Designing a minibinder against an iron-molybdenum cofactor-binding protein

The target is an iron-molybdenum cofactor-binding protein from Deferribacterales, or possibly one domain of it.

Target sequence: MKIAIPLDYNKRISDHFGHSQYFLVAEFVDNQVKNKNIFDAPDHQFGSYPMWLISQNIDVLICKGIGHKAVEILNNKGVKVITGVESADPDEALDKFVKGEVTSTGAFCEGGSSCH

Starting binder sequence: SYSFNELMELLRSPNPGNSEKVVEMMAEFYRELIEALEEELERELSEEEAIESFQRFMQYQRSQLETEEQRRYFDENFDRAIEMIRELQNQ

Structure prediction before any mutation:
Amino acid sequence: MKIAIPLDYNKRISDHFGHSQYFLVAEFVDNQVKNKNIFDAPDHQFGSYPMWLISQNIDVLICKGIGHKAVEILNNKGVKVITGVESADPDEALDKFVKGEVTSTGAFCEGGSSCH
Amino acid sequence: SYSFNELMELLRSPNPGNSEKVVEMMAEFYRELIEALEEELERELSEEEAIESFQRFMQYQRSQLETEEQRRYFDENFDRAIEMIRELQNQ
Repeated sequence: MKIAIPLDYNKRISDHFGHSQYFLVAEFVDNQVKNKNIFDAPDHQFGSYPMWLISQNIDVLICKGIGHKAVEILNNKGVKVITGVESADPDEALDKFVKGEVTSTGAFCEGGSSCH
Repeated sequence: SYSFNELMELLRSPNPGNSEKVVEMMAEFYRELIEALEEELERELSEEEAIESFQRFMQYQRSQLETEEQRRYFDENFDRAIEMIRELQNQ
């Protein structure tokens, strides 16, 4: 199972999925997080963030805010989306995921920059 | 709906009998890429912008193919996918 978390310039969890600078990608195997790597987010000229995640075979996206169309595309391709995480620390979010303590709050961003 | 892993598996094992499916998969990914990109940018893309974005995205995927036969199979089906996309947008 592959997990992705969008990161800002400071490598904290992005407030808006589509404005991320990096993605942390980790594997979840045998109830443990392994093989954590940070990738540059794609240039918008080369592809969208949802399509990049799909191309990386991501199974779960953990984020704060995200657009409704992005969630729909990801869900249609079998990516589970967990929204509205409270922490800015990606390692804390991964730890909560391992413990089964992560729940989606249904946080979404409205057209562009407004995140609810 | 097609997974991206399914597309890459087909491209890594070239088979002319699968060409129509590969073209259809590429066209589906085009629509999804553009829909996502337009949401991220908060505007519509022109046809030229949309096709250029798709070409650049798929060129990266092409670079992950290991053999000249796989890349040639990609190119043939990709050219057909672009033709289909342009025809649909001109209607």

All structures and binding outcomes here are computer predictions, not measurements.

The first variant combines F4L, E35V and E42R in the binder, and predicted binding is essentially unchanged. It shrinks a hydrophobic residue in helix 1, removes a charge from helix 2 and reverses one in a loop. Neither this variant nor the start has a reliable placement on the target, so the start remains the working design.

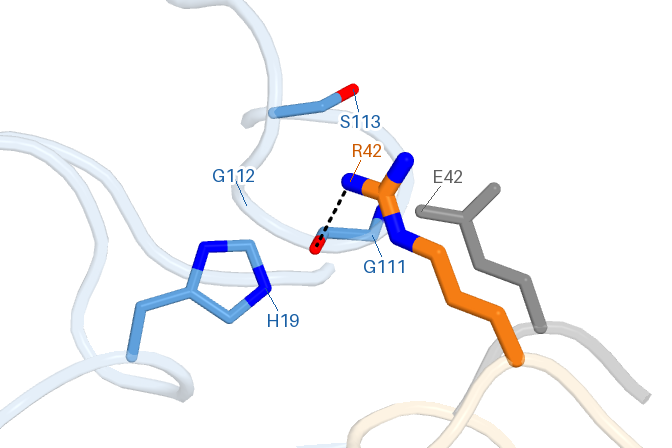
E42R near target His19, Gly111, Gly112 and Ser113, with the old side chain gray, the new one orange and target residues blue. In every panel, a dashed line is a polar contact in that particular model; some don't hold up in repeat predictions, and the text doesn't count them.

L37T, in helix 2, also leaves the prediction about level. Threonine is smaller and more polar than leucine, but the binder still finds no clear docking position, and the substitution is dropped.

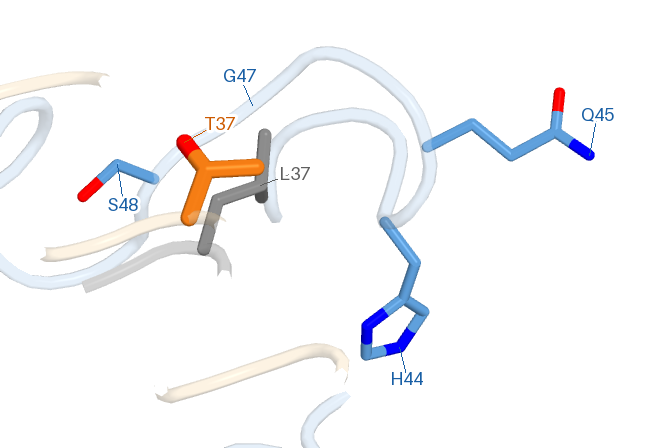
L37T with target His44, Gln45, Gly47 and Ser48.

With E28K, E42K and R56M, predicted affinity is lower. Two acids become lysines, and an arginine in helix 3 becomes neutral. Without a dependable model of the complex, no contact can explain the decline.

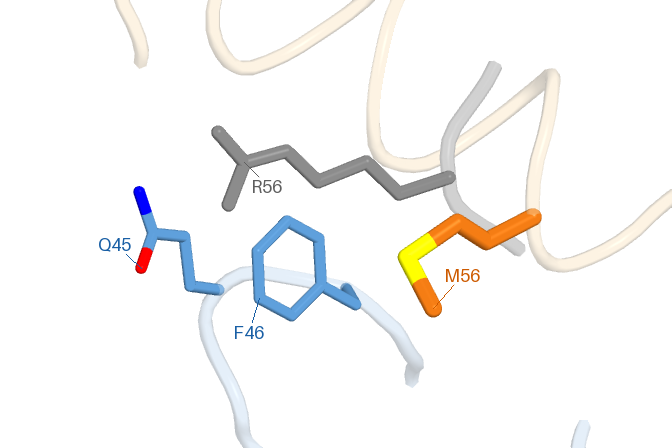
R56M beside target Gln45 and Phe46.

The combination of E35V, L41F and F57Y comes out behind in the prediction. It removes a charge and enlarges two side chains, but the docking stays uncertain and the cause cannot be located. The start is retained.

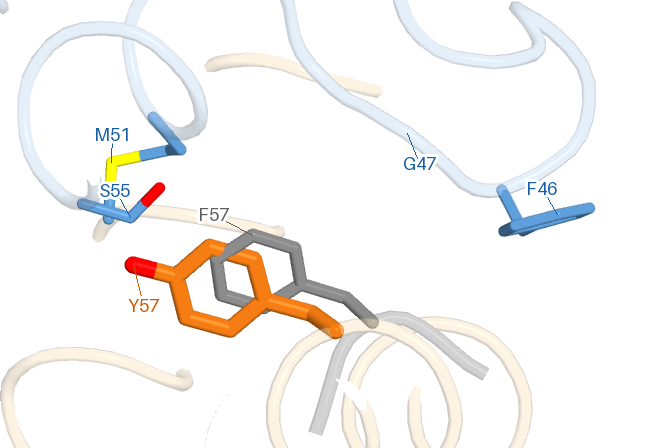
F57Y with target Phe46, Gly47, Met51 and Ser55.

A36G, in helix 2, improves predicted binding. The binder now settles into a defined position, with its Gly36 just grazing target Ser48 and Ile73. Glycine usually costs a helix some stability and adds little contact, so the likely benefit is clearance: without the methyl group, the helix may lie closer to the target. This becomes the working design.

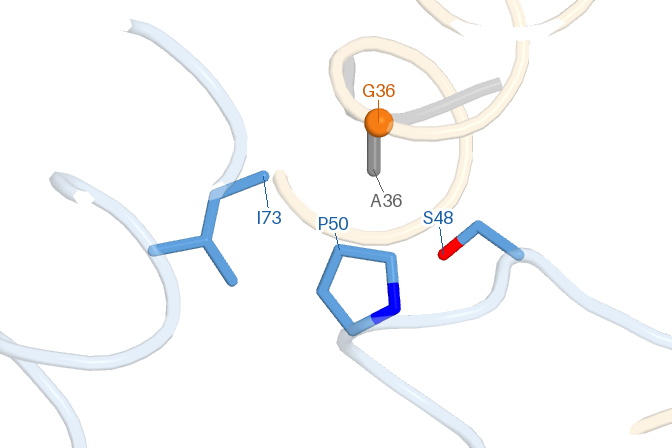
A36G facing target Ser48, Pro50 and Ile73.

Shortening an acid in helix 2 with E32D has no clear predicted effect. Like glutamate, the binder's Asp32 rests against target Ile73 and forms a salt bridge with Lys77, so either length delivers the charge. Binder Ser1 loses its packing against target Asn76, and binder Tyr2 its backbone hydrogen bond to Lys77. The variant is not kept.

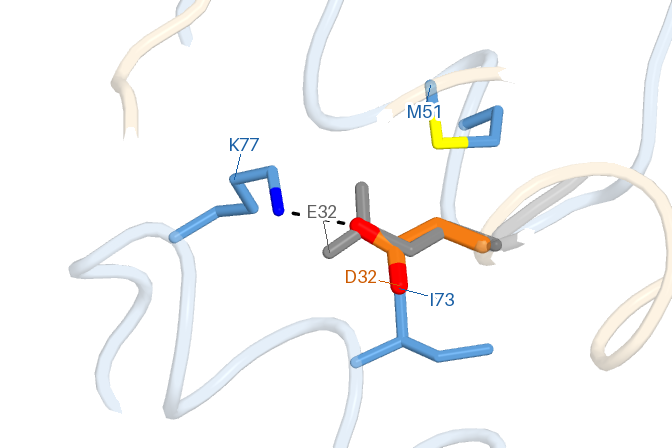
E32D with target Met51, Ile73 and Lys77.

When E32D is joined by L37A and R56G, predicted affinity is much higher. Binder Asp32 preserves the salt bridge, while the other two positions give up contacts. Leu37 packs against target His44 and Ser48, and Arg56 against Gln45 and Phe46, with a hydrogen bond to Gln45; alanine and glycine only brush these residues. In exchange, binder Ser53 gains hydrogen bonds to the backbone of target His44 and Gly47, and binder Leu33 trades packing on Ser48 for a backbone hydrogen bond to it. The Tyr2 bond to target Lys77 is again lost.

A reasonable inference is that removing bulk lets helices 2 and 3 approach this target loop closely enough to bond with it. E32D alone is neutral, which points toward the other two substitutions, but their shares cannot be separated. All three enter the working design.

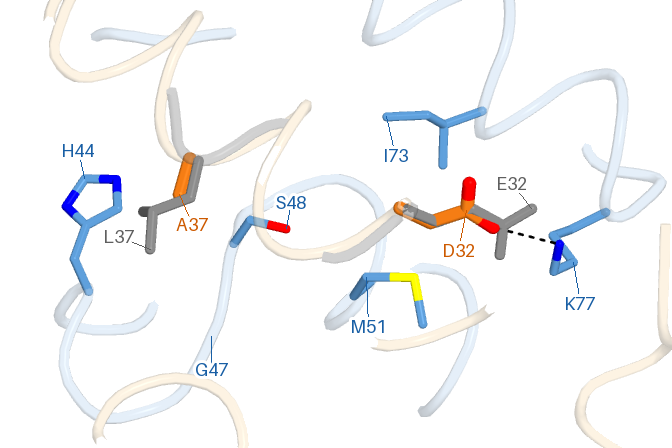
E32D and L37A with target His44, Gly47, Ser48, Met51, Ile73 and Lys77.

The predicted effect of L33V is strongly negative. Valine still packs against target Gly47 and Met51, but the backbone hydrogen bond to Ser48 disappears, and new packing of binder Asp32 on Met51 does not compensate. Valine branches next to the backbone and suits helices less well than leucine, which may disturb the close fit of helix 2. Leu33 stays.

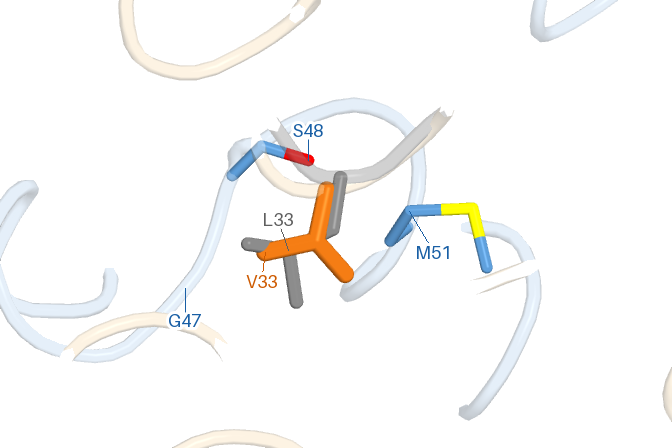
L33V against target Gly47, Ser48 and Met51.

A variant carrying G36Q, E39R and S53K falls far behind in the prediction and no longer docks in a defined way. In the working design, binder Gly36 lies close to the target, Ser53 bonds to the loop backbone, and Glu39 packs on target Gly67 and Lys69 while hydrogen bonding to the backbone of His68, Lys69 and Ala70. Those three residues begin a helix, where exposed amide groups and a partial positive charge favor a carboxylate. Arginine is a poor match there, and glutamine and lysine could crowd the other two sites. Any of the three might account for the loss.

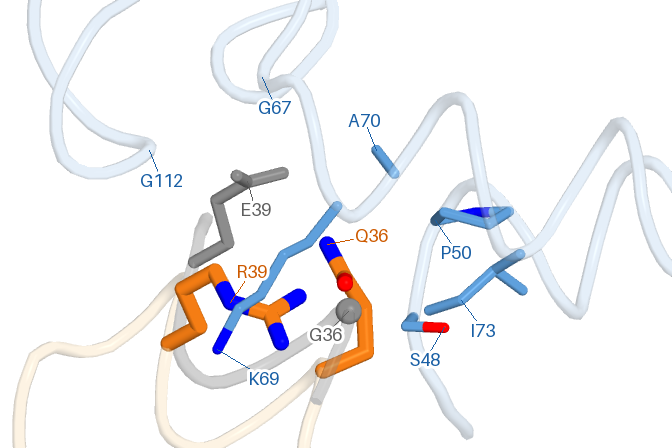
E39R and G36Q with target Ser48, Pro50, Gly67, Lys69, Ala70 and Ile73.

Together, Y2R, E35W and E42M sharply reduce predicted binding, and the placement again becomes uncertain. The original residues make only slight contact: binder Tyr2 with target Lys77, Glu35 with Lys69 and Ile73, and Glu42 with His19. Such light contacts do not explain so large a drop, although adding an arginine and removing two acids may be unfavorable near the target's lysines. The variant is discarded.

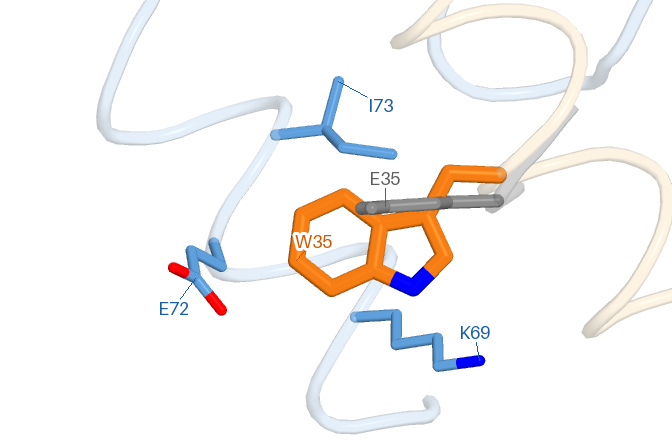
E35W near target Lys69, Glu72 and Ile73.

Predicted affinity is also much lower with F29I, E39F and Y60A, and the binder shifts on the target. Isoleucine at binder position 29 keeps the contact with target Met51 but loses Lys77, and Ala60 gives up a faint contact with target Gln56. Phe39 packs on target Gly67, Lys69 and Gly111, but its ring cannot reproduce glutamate's bonds to the start of the helix.

Binder Leu33 also loses its contacts with target Gly47 and Ser48, and binder Glu40 its hydrogen bond to His44. New contacts, from binder Tyr2 to Lys77 and a Glu35 salt bridge with Lys69, fall short of compensating. Losing the Glu39 carboxylate is a plausible cause, though it is not tested alone. The working design stands.

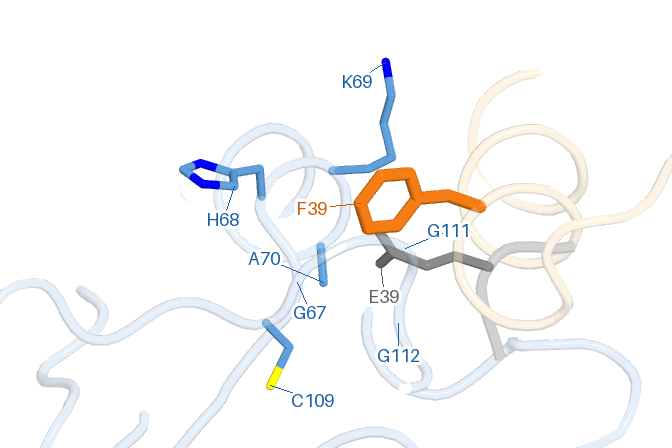
E39F with target Gly67, His68, Lys69, Ala70 and Gly111.

The variant with S1T, E40D and F57Y comes out far behind in the prediction. Binder Ser1 hydrogen bonds to target Lys77 and the Asn76 backbone, whereas threonine hardly reaches either. Asp40 retains glutamate's hydrogen bonds to target His44 and the Tyr49 backbone, but stops packing on Ser48. Tyr57, like phenylalanine, packs on target Met51 and Ser55, and it adds a bond to the Met51 backbone. Elsewhere, binder Tyr2 regains its bond to Lys77 while Leu33 loses its bond to Ser48. New hydrogen bonds evidently do not guarantee a better prediction, and the set is not adopted.

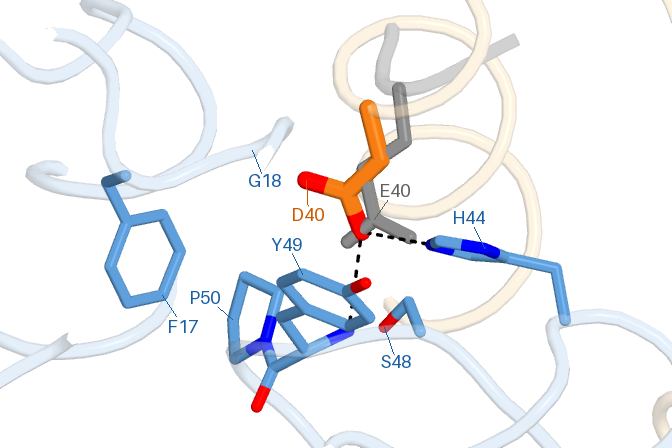
E40D with target Phe17, Gly18, His44, Ser48, Tyr49 and Pro50.

E42D alone has a large negative predicted effect. In this binder loop, glutamate lightly touches target His19, whereas aspartate packs on Gly111; binder Tyr2 also regains its bond to Lys77. Since the charge is the same, reach or loop shape may matter, but the contacts do not account for the size of the loss. Glu42 is retained.

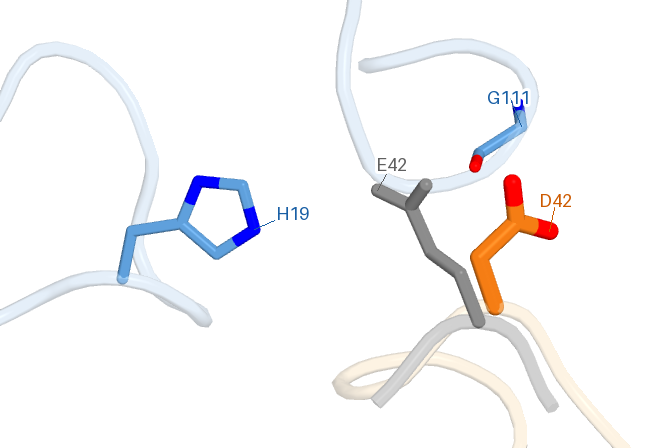
E42D with target His19 and Gly111.

With F4M, in helix 1, predicted binding is greatly reduced. The phenylalanine ring packs against target Ile54 and Ser55, which methionine only skims. Further away, binder Leu33 loses its contacts with target Gly47 and Ser48, and Ser53 its bond to His44. Gains by binder Tyr2, Asp32 and Ser53, on target Lys77, Met51 and Phe46 respectively, do not offset this. The rigid ring probably helps seat the whole binder, and it stays.

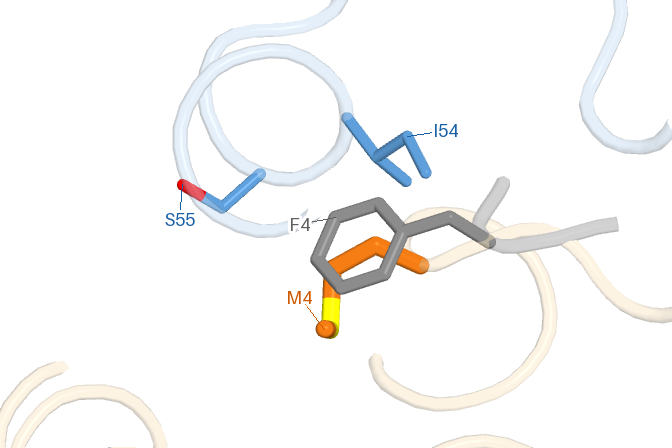
F4M beside target Ile54 and Ser55.

Q61N shortens an amide side chain in helix 3, and predicted affinity is much lower. Both residues make only marginal contact with target Ser55, so the interface offers no explanation. Asparagine's weaker preference for helices is one possibility. Gln61 is kept.

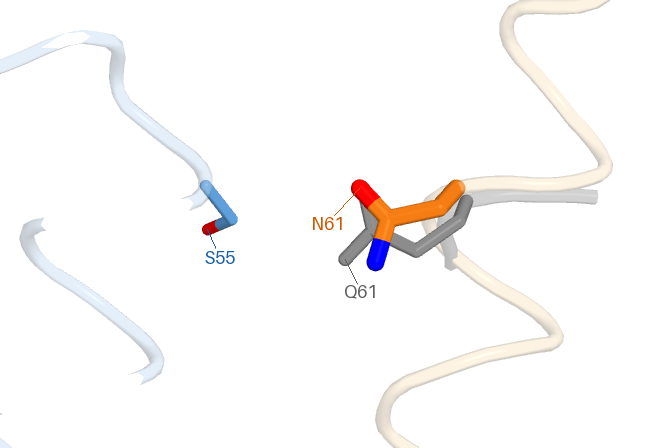
Q61N near target Ser55.

On its own, E40D comes out ahead in the prediction. Like glutamate, the binder's Asp40 packs on target Gly18, His44 and Tyr49 and hydrogen bonds to His44 and the Tyr49 backbone; only the packing on Ser48 goes. The shorter acid may make the same bonds with less crowding or less flexibility to lose. This suggests that the earlier decline with S1T and F57Y arises from one or both of those substitutions, or from the combination. E40D joins the working design.

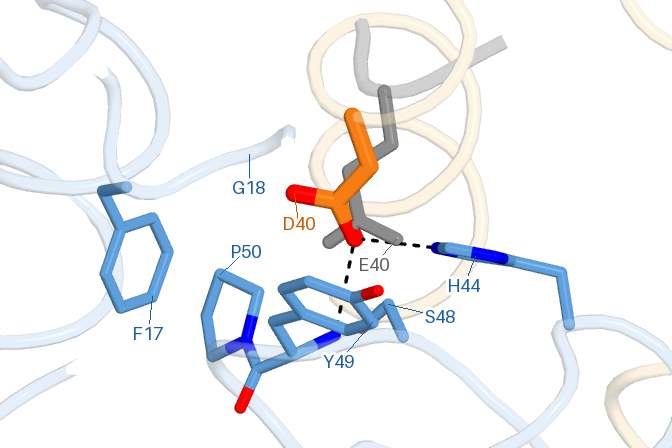
E40D among target Phe17, Gly18, His44, Ser48, Tyr49 and Pro50.

N5K, in helix 1, leaves predicted binding about the same. Binder Asn5 hydrogen bonds to target Asn57, while lysine makes no lasting contact, so this bond appears dispensable. With nothing gained, Asn5 remains.

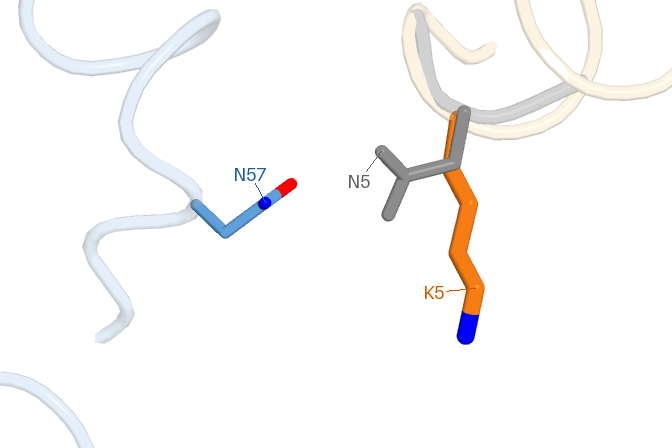
N5K with target Asn57.

Reversing a charge in helix 3 with E52R makes little difference to the prediction. Either side chain merely grazes target Gln45, and the added packing of binder Glu35 on target Lys69 brings no evident benefit. The working design keeps Glu52.

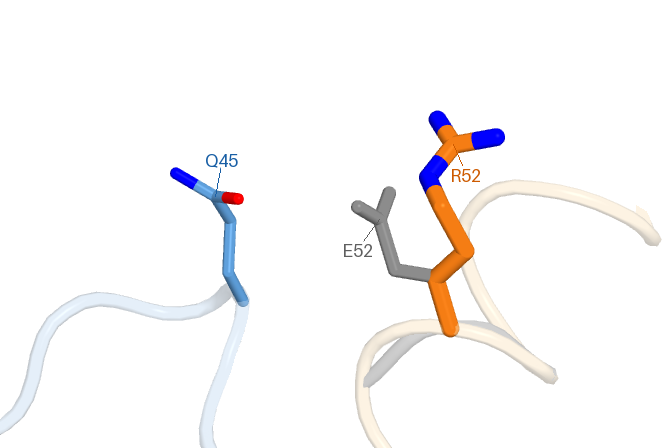
E52R near target Gln45.

For E35A, predicted affinity is essentially unchanged. Glutamate and alanine both sit at the fringe of target Lys69 and Ile73, suggesting that this binder acid contributes little despite the nearby lysine. The substitution is not carried forward.

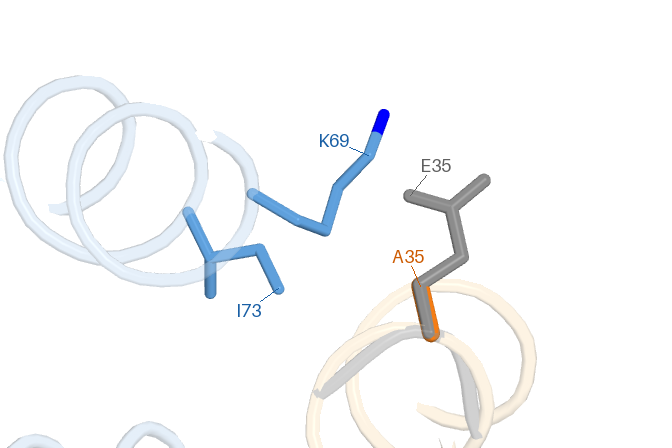
E35A with target Lys69 and Ile73.

The best design overall carries E32D, A36G, L37A, E40D and R56G. It comes out far ahead of the start in the prediction, with a well-defined modelled interface.

Final binder sequence: SYSFNELMELLRSPNPGNSEKVVEMMAEFYRDLIEGAEEDLERELSEEEAIESFQGFMQYQRSQLETEEQRRYFDENFDRAIEMIRELQNQ

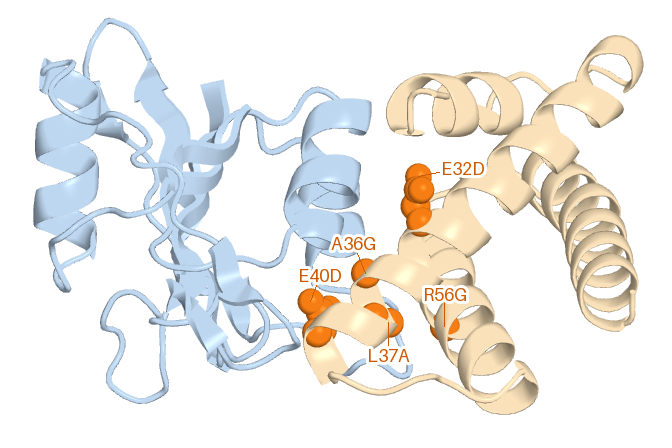
The whole final complex, with the target pale blue, the binder pale orange and side chains that differ from the start as orange spheres.

For this target, the predictions favor a close approach to the loop from His44 to Ser48. Small binder residues seem to provide the room: glycine at 36, and alanine at 37 together with glycine at 56. Binder Ser53 and the Leu33 backbone then hydrogen bond to the loop.

They also favor well-placed acids. Binder Glu39 caps the target helix that begins at His68, and position 40 prefers aspartate for bonding to His44 and Tyr49. Glu28 and either acid at 32 pair with target Lys77. Position 42 prefers glutamate to aspartate, and in the final model it bonds to target His19. Hydrophobic packing comes from binder Phe29, Leu33 and Phe57 around target Met51, and from Phe4 on Ile54 and Ser55.

The predictions argue against valine at 33, methionine at 4, aspartate at 42 and asparagine at 61. On the weaker evidence of combined substitutions, they also discourage long side chains at 36 and 53, and removing the acid at 39. Binder positions 5, 35 and 52 tolerate the single substitutions tried, with no predicted gain.